Substitutions in a nanobody against a Pseudoxanthomonas DUF7668 protein

The target was a DUF7668 domain-containing protein from an unclassified Pseudoxanthomonas: MTQPDDIVPVQRNEDREQVVPSAWRPTIAAIVAAFRDGDFALERGIADVSLRASIDGAWLSDNVAAYGGTLDTLPPETWWTSVYVWMGEWWEVLVDLFTVEEGRSDLVLFLRVRERASKYEFEVTSLHVP

The starting binder was this nanobody, numbered sequentially along its chain: QVQLVESGGGVVQPGRSLRLSCAASGSTDSILFMGWYRQAPGKQRELVASIRVSVGSPNYADSVKGRFTISRDNSKNTMYLQMNSLKPEDTAVYYCYAYVYDPNGSRRGRLYKYWGQGTQVTVSS

All structures and binding changes were computed predictions, not measurements.

The first trial changed binder leucine 32, in CDR1, to tyrosine. The leucine had only grazed target Leu94, Phe110 and Pro130. With this substitution, predicted affinity fell sharply, and the starting design remained the incumbent. The variant could not be placed reliably on the target, perhaps because the ring needed more room than the site offered.

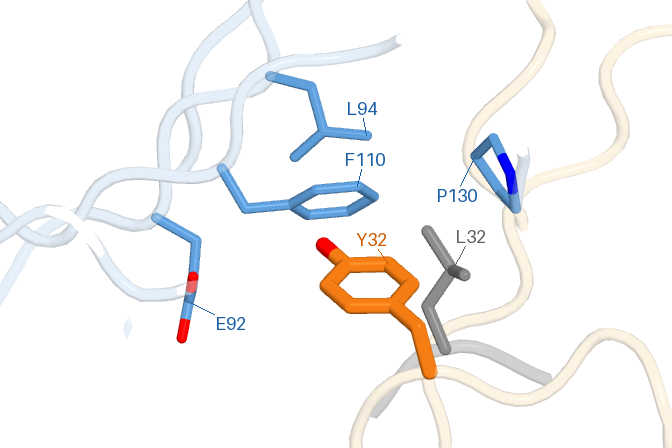
Binder leucine 32 (gray) to tyrosine (orange), with target Leu94, Phe110 and Pro130 in blue. Each close-up shows one of several predicted models, with close polar atoms joined by dashes; some don't hold up in repeat predictions, and the text doesn't count them.

Trial 2 changed binder tyrosine 99, in CDR3, to phenylalanine. The tyrosine had rested against target Val85 and Met87 and hydrogen-bonded to the Glu14 backbone. Binding was expected to decrease relative to the incumbent, which was retained. No dependable complex emerged, but losing the hydroxyl probably cost the bond to Glu14.

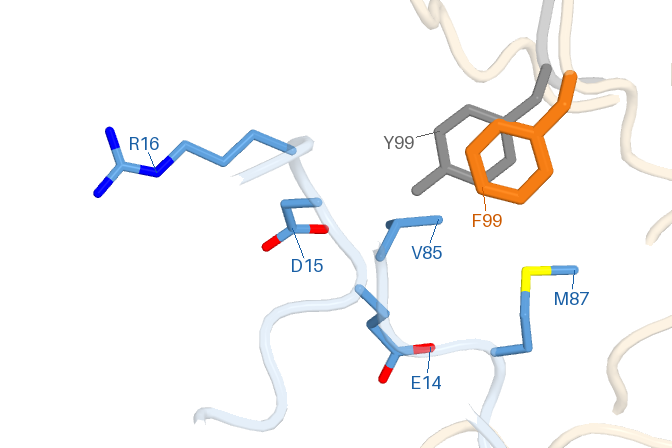
Binder tyrosine 99 to phenylalanine, with target Glu14, Val85 and Met87.

Trial 3 changed binder arginine 110, in CDR3, to tyrosine. The arginine had formed a salt bridge with target Asp96 and hydrogen-bonded to the Thr81 backbone, near the like-charged Arg104, while its own backbone bonded to Glu17. The modelled association seemed to deteriorate severely, and the substitution was dropped. The variant's position was uncertain, though a neutral ring presumably could not replace the charge pairing with Asp96.

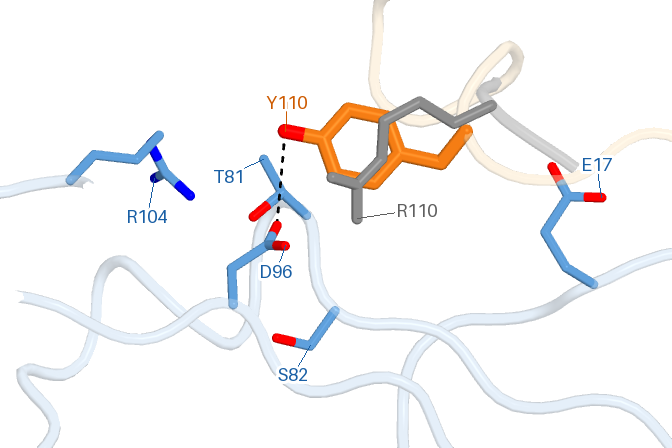
Binder arginine 110 to tyrosine, with target Glu17, Thr81, Asp96 and Arg104.

Trial 4 changed binder serine 57, in CDR2, to aspartate. The serine had hydrogen-bonded to Arg52 in a target loop. The substitution made for a much better predicted binder, which became the incumbent. Asp57 lay against target Arg52 and formed a salt bridge with it, and the backbone of binder Pro58 bonded to the same arginine. Binder Leu111 gained contact with target Val85, while binder Asn59 lost its hydrogen bond to target Arg112. Giving the arginine an oppositely charged partner likely drove the gain.

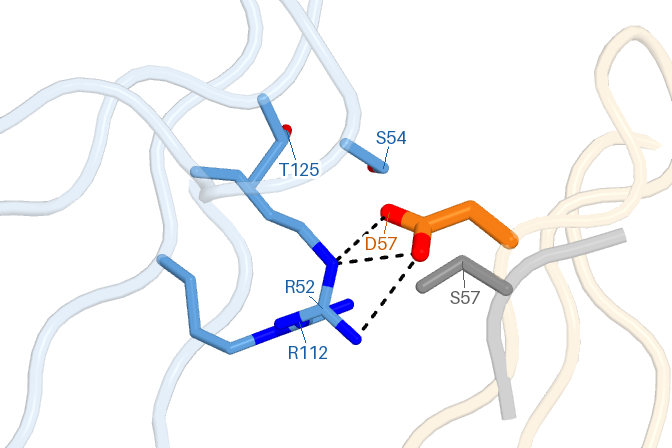
Binder serine 57 to aspartate, with target Arg52, Ser54 and Arg112.

Trial 5 changed binder leucine 111, in CDR3, to histidine. The leucine had sat against Val85 on a target strand. Versus the incumbent, the variant was predicted to be by far the weaker binder and was discarded. Its contacts could not be established, but a polar ring was plausibly a poor match for the hydrophobic valine.

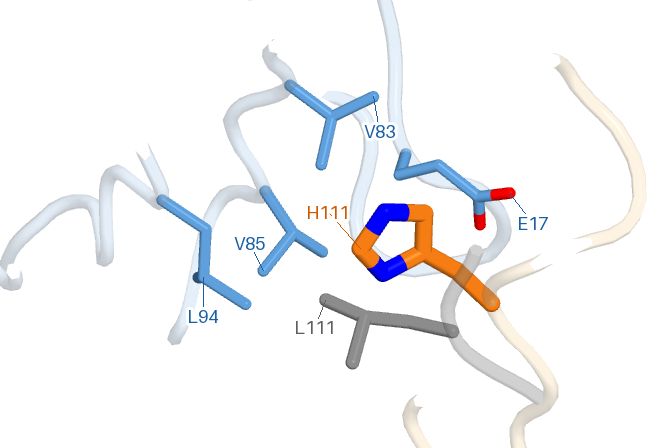
Binder leucine 111 to histidine, with target Val83, Val85 and Leu94.

Trial 6 changed binder leucine 32 to phenylalanine. By now the leucine rested against target Phe110 and Pro130. The computed consequence was greatly weakened binding, so leucine stayed. No trustworthy arrangement was found. Since both aromatic replacements fared badly, ring size or shape seemed a likelier problem than tyrosine's hydroxyl.

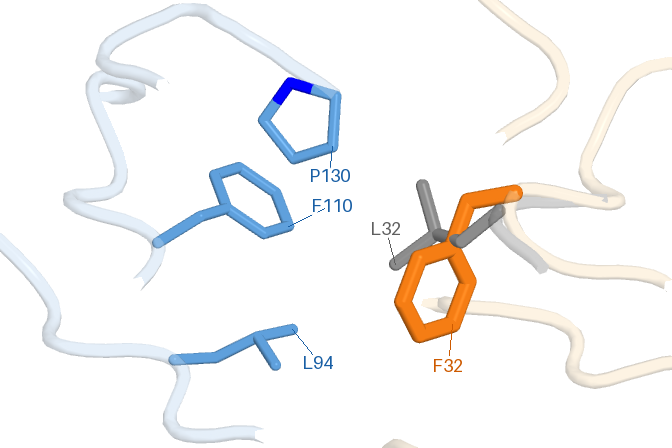
Binder leucine 32 to phenylalanine, with target Leu94, Phe110 and Pro130.

Trial 7 changed binder lysine 113, in CDR3, to histidine. The lysine had hydrogen-bonded to the backbone of target Glu14. With histidine, predicted affinity fell steeply, and the incumbent stood. The binding geometry was unresolved, but the shorter, mostly neutral side chain may have been unable to reach that backbone.

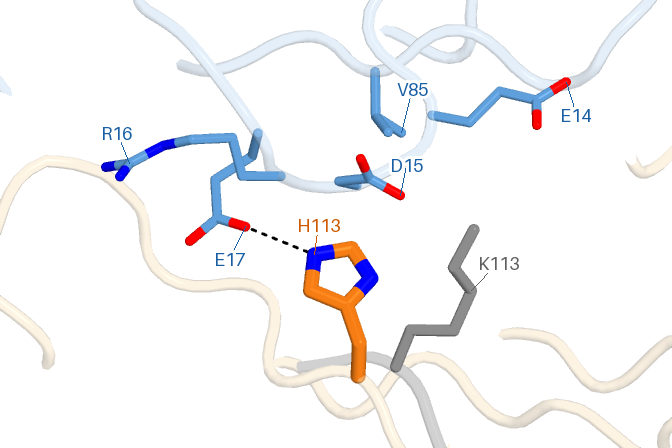
Binder lysine 113 to histidine, with target Glu14, Asp15 and Glu17.

Trial 8 changed binder tyrosine 101, in CDR3, to glycine. The ring had lain against target Leu94 and Pro130. Binding was expected to decrease greatly relative to the incumbent, and tyrosine was kept. Glycine made no lasting contact, and binder Arg110 lost its links to target Thr81 and Asp96. New contacts from binder Ser54 to target His128 and binder Leu111 to target Glu17 did not compensate. The ring probably both covered a hydrophobic patch and braced CDR3.

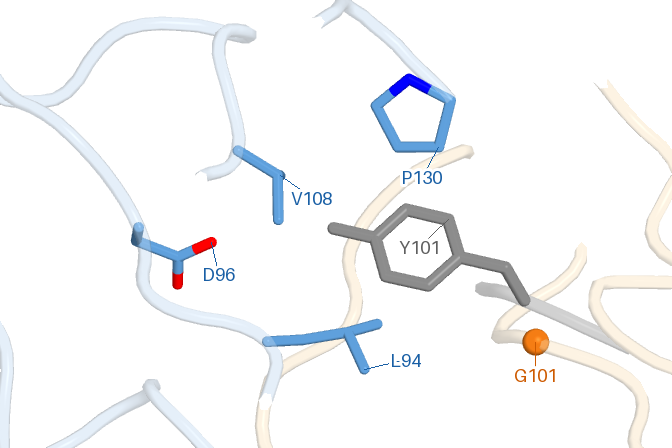
Binder tyrosine 101 to glycine, with target Leu94, Asp96 and Pro130.

Trial 9 changed binder serine 54, in CDR2, to phenylalanine. The serine had only brushed target His128. With phenylalanine, the modelled association seemed to improve, and this variant, still carrying Asp57, became the incumbent. The new ring settled against target Trp59, on a helix, and His128, on a strand, likely covering aromatic surface that serine was too small to reach.

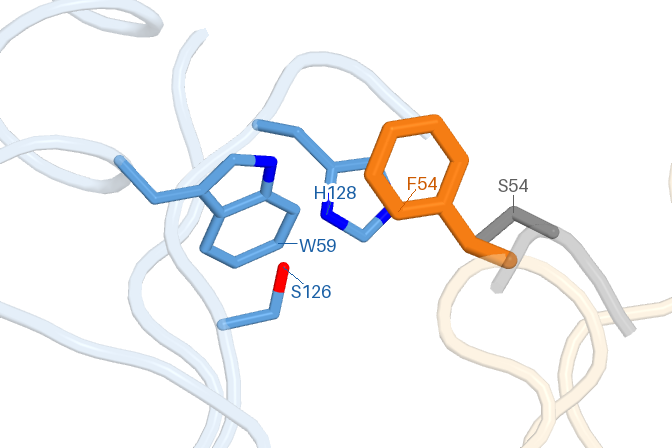
Binder serine 54 to phenylalanine, with target Trp59, Ser126 and His128.

Trial 10 changed binder arginine 52, in CDR2, to glutamine. The arginine had leaned on target Thr125 and hydrogen-bonded to it. The substitution made for a better predicted binder and was carried forward. Gln52 only skimmed target Phe110, Thr125 and Ser126, but binder Phe33 gained contact with target Phe110, and binder Asp57 gained a hydrogen bond to target Ser54. Removing a long, positive side chain near the target's own arginines may have let these neighbors fit more closely.

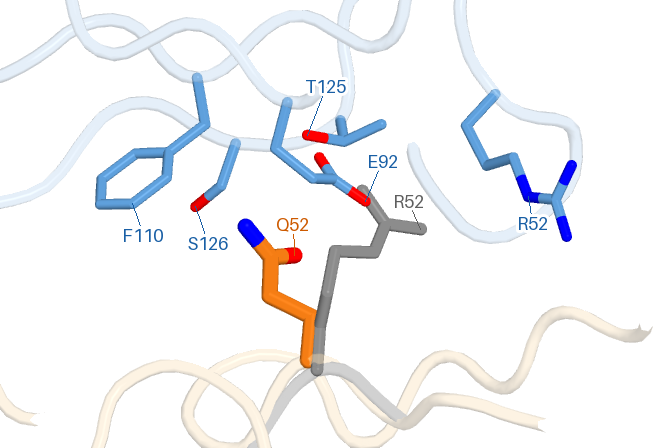
Binder arginine 52 to glutamine, with target Arg52, Phe110, Thr125 and Ser126.

Trial 11 changed binder tyrosine 99 to leucine. In this incumbent, the tyrosine touched target Val85 and Met87 but no longer bonded to Glu14. The variant was predicted to be about as good a binder and was not adopted. Leucine scarcely reached Val85. Binder Phe33 and Leu111 lost contact with target Leu94, while Leu111 picked up target Glu17. The contacts did not explain why these losses cost so little.

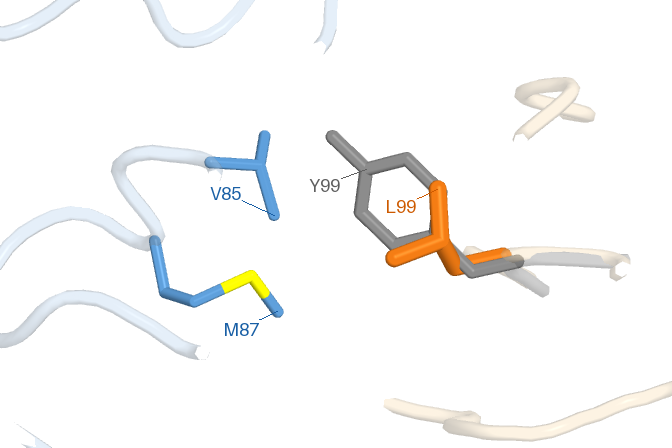
Binder tyrosine 99 to leucine, with target Val85 and Met87.

Trial 12 changed binder glutamine 52 to methionine. The glutamine had made only glancing contact with target Phe110, Thr125 and Ser126. The computed consequence was preserved binding, and glutamine stayed. Methionine pressed against Phe110 and Ser126, but binder Phe33 lost contact with target Leu94 and Phe110, so the gains and losses may have cancelled.

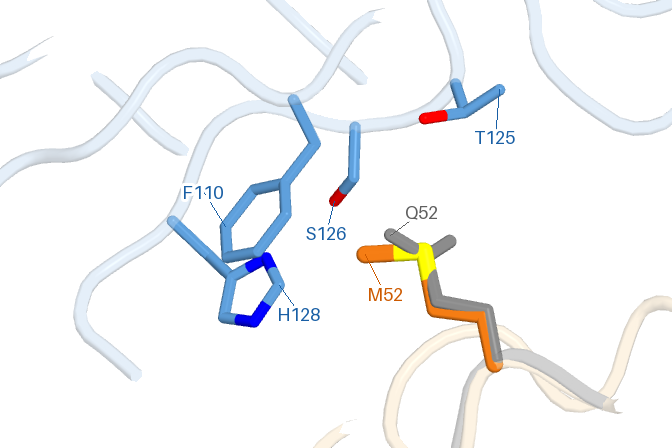
Binder glutamine 52 to methionine, with target Phe110, Thr125 and Ser126.

Trial 13 changed binder phenylalanine 33, in CDR1, to arginine. The ring had lain across Glu92, Leu94 and Phe110 on the target's strands. With arginine, predicted affinity fell a long way, and the variant was set aside. It had no reliable placement. Burying a charge against Leu94 and Phe110 probably cost more than any pairing with Glu92 could repay.

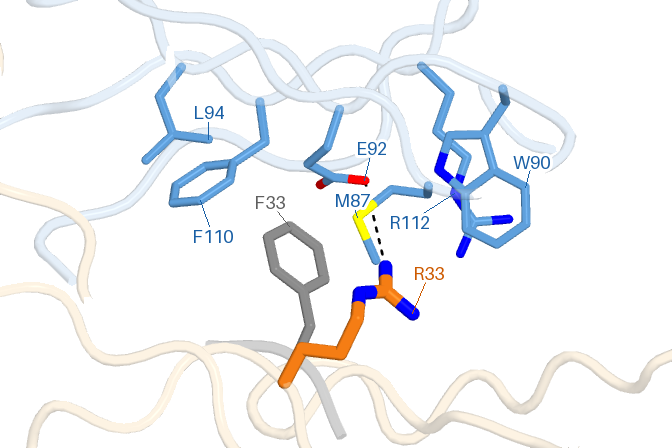
Binder phenylalanine 33 to arginine, with target Glu92, Leu94, Phe110 and Arg112.

Trial 14 changed binder phenylalanine 54 to tyrosine. The phenylalanine had nestled against target Trp59 and His128. Binding was expected to stay roughly level with the incumbent, which was kept. Tyrosine met the same partners, suggesting that the ring mattered and the hydroxyl added little.

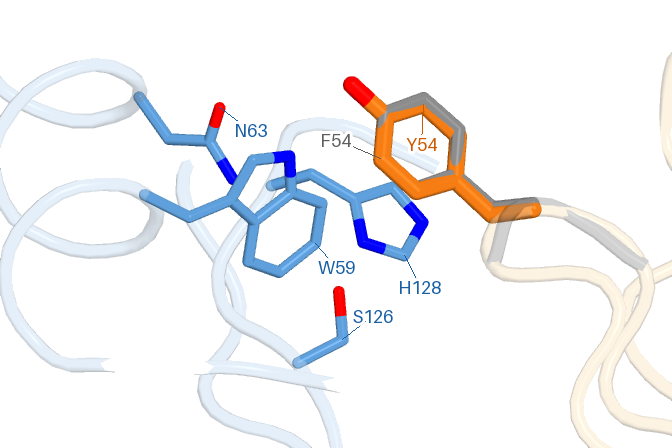
Binder phenylalanine 54 to tyrosine, with target Trp59, Asn63 and His128.

Trial 15 changed binder phenylalanine 33, which touched target Glu92, Leu94 and Phe110, to tyrosine. The modelled association seemed to hold, and the incumbent was unchanged. Tyrosine lay against Glu92 and hydrogen-bonded to it but gave up Leu94 and Phe110, apparently an even trade of hydrophobic contact for a polar bond.

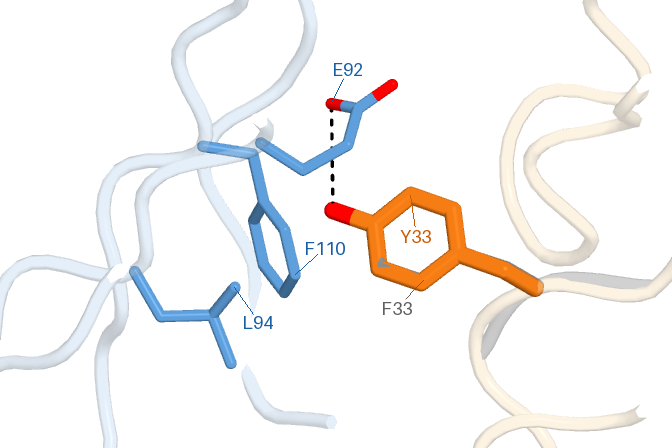
Binder phenylalanine 33 to tyrosine, with target Glu92, Leu94 and Phe110.

Trial 16 changed binder arginine 108, in CDR3, to glycine. The arginine had no consistent partner on the target. The substitution made for an essentially unchanged binder in the prediction and was not kept. The glycine backbone hydrogen-bonded to target Glu17, and binder Arg110 also came to rest against that glutamate. The Arg108 side chain was probably dispensable.

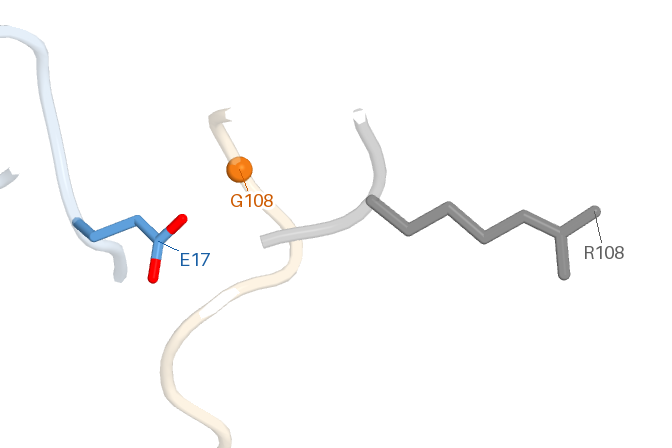
Binder arginine 108 to glycine, with target Glu17 and the old binder overlaid on the new pose.

Trial 17 again changed binder tyrosine 99 to phenylalanine, now with the tyrosine touching only target Val85 and Met87. Versus the incumbent, the variant was predicted to be about equally good, and tyrosine stayed. Phenylalanine kept both contacts. The difference from trial 2 likely arose because there was no longer a bond to target Glu14 to lose.

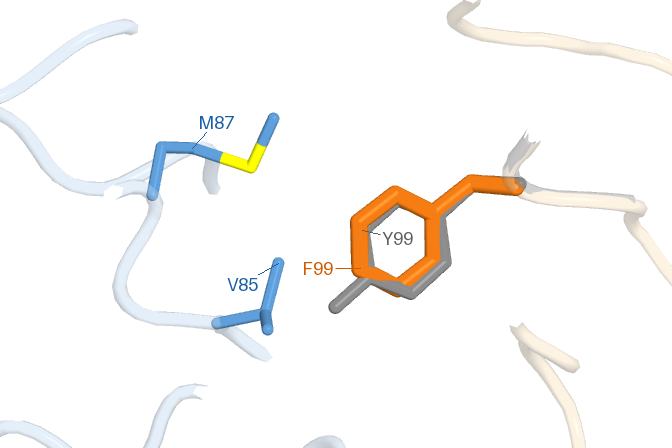
Binder tyrosine 99 to phenylalanine, with target Val85 and Met87.

Trial 18 changed binder tyrosine 101, which rested on target Leu94 and Pro130, to phenylalanine. The computed consequence was preserved binding, and the incumbent remained. Phenylalanine covered the same residues. Together with the glycine result, this pointed to the ring as the useful part.

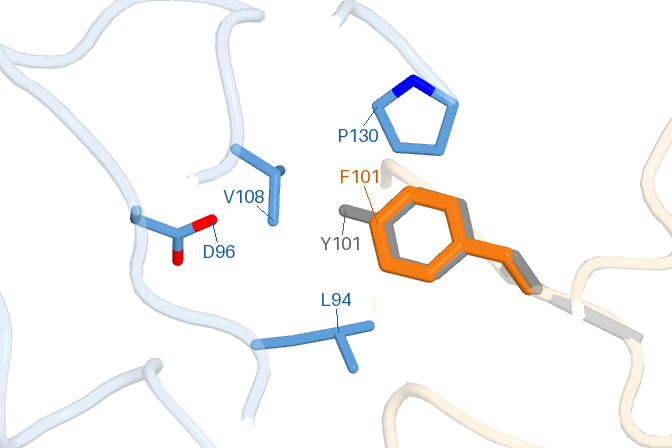
Binder tyrosine 101 to phenylalanine, with target Leu94, Val108 and Pro130.

The best design overall came from trial 10 and combined serine 57 to aspartate, serine 54 to phenylalanine and arginine 52 to glutamine. Its interface was modelled with confidence, and it was predicted to bind far better than the starting design.

Its sequence was: QVQLVESGGGVVQPGRSLRLSCAASGSTDSILFMGWYRQAPGKQRELVASIQVFVGDPNYADSVKGRFTISRDNSKNTMYLQMNSLKPEDTAVYYCYAYVYDPNGSRRGRLYKYWGQGTQVTVSS

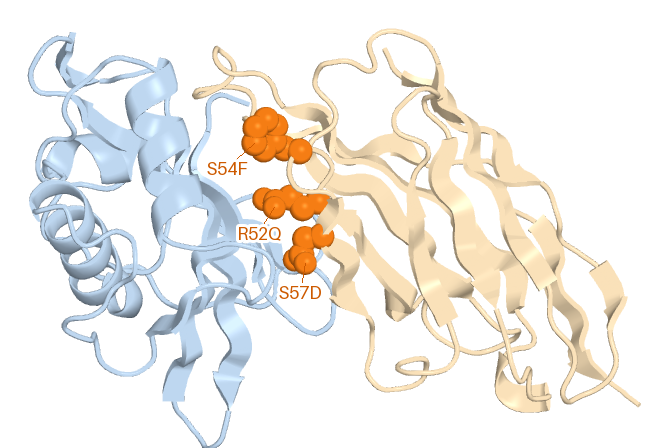
The final complex, with the target pale blue, the binder pale orange and the side chains that differ from the start as orange spheres.

In the binder's CDR2, the predictions favored an acidic residue at 57, pairing with target Arg52 and Arg112, and an aromatic ring at 54, against target Trp59 and His128. At binder position 52, they preferred neutral glutamine or methionine to arginine. Over the target's hydrophobic patch of Leu94, Phe110 and Pro130, they favored leucine at binder positions 32 and 111 and phenylalanine or tyrosine at 33 and 101. They also favored keeping binder Arg110, the partner of target Asp96, and binder Lys113, although the lysine had no steady contact in the final complex. Binder position 108 tolerated glycine, and 99 accepted leucine or phenylalanine once its hydrogen bond was gone. The binder changes they disfavored most were aromatic rings at 32, arginine at 33, glycine at 101, tyrosine at 110 and histidine at 111 or 113.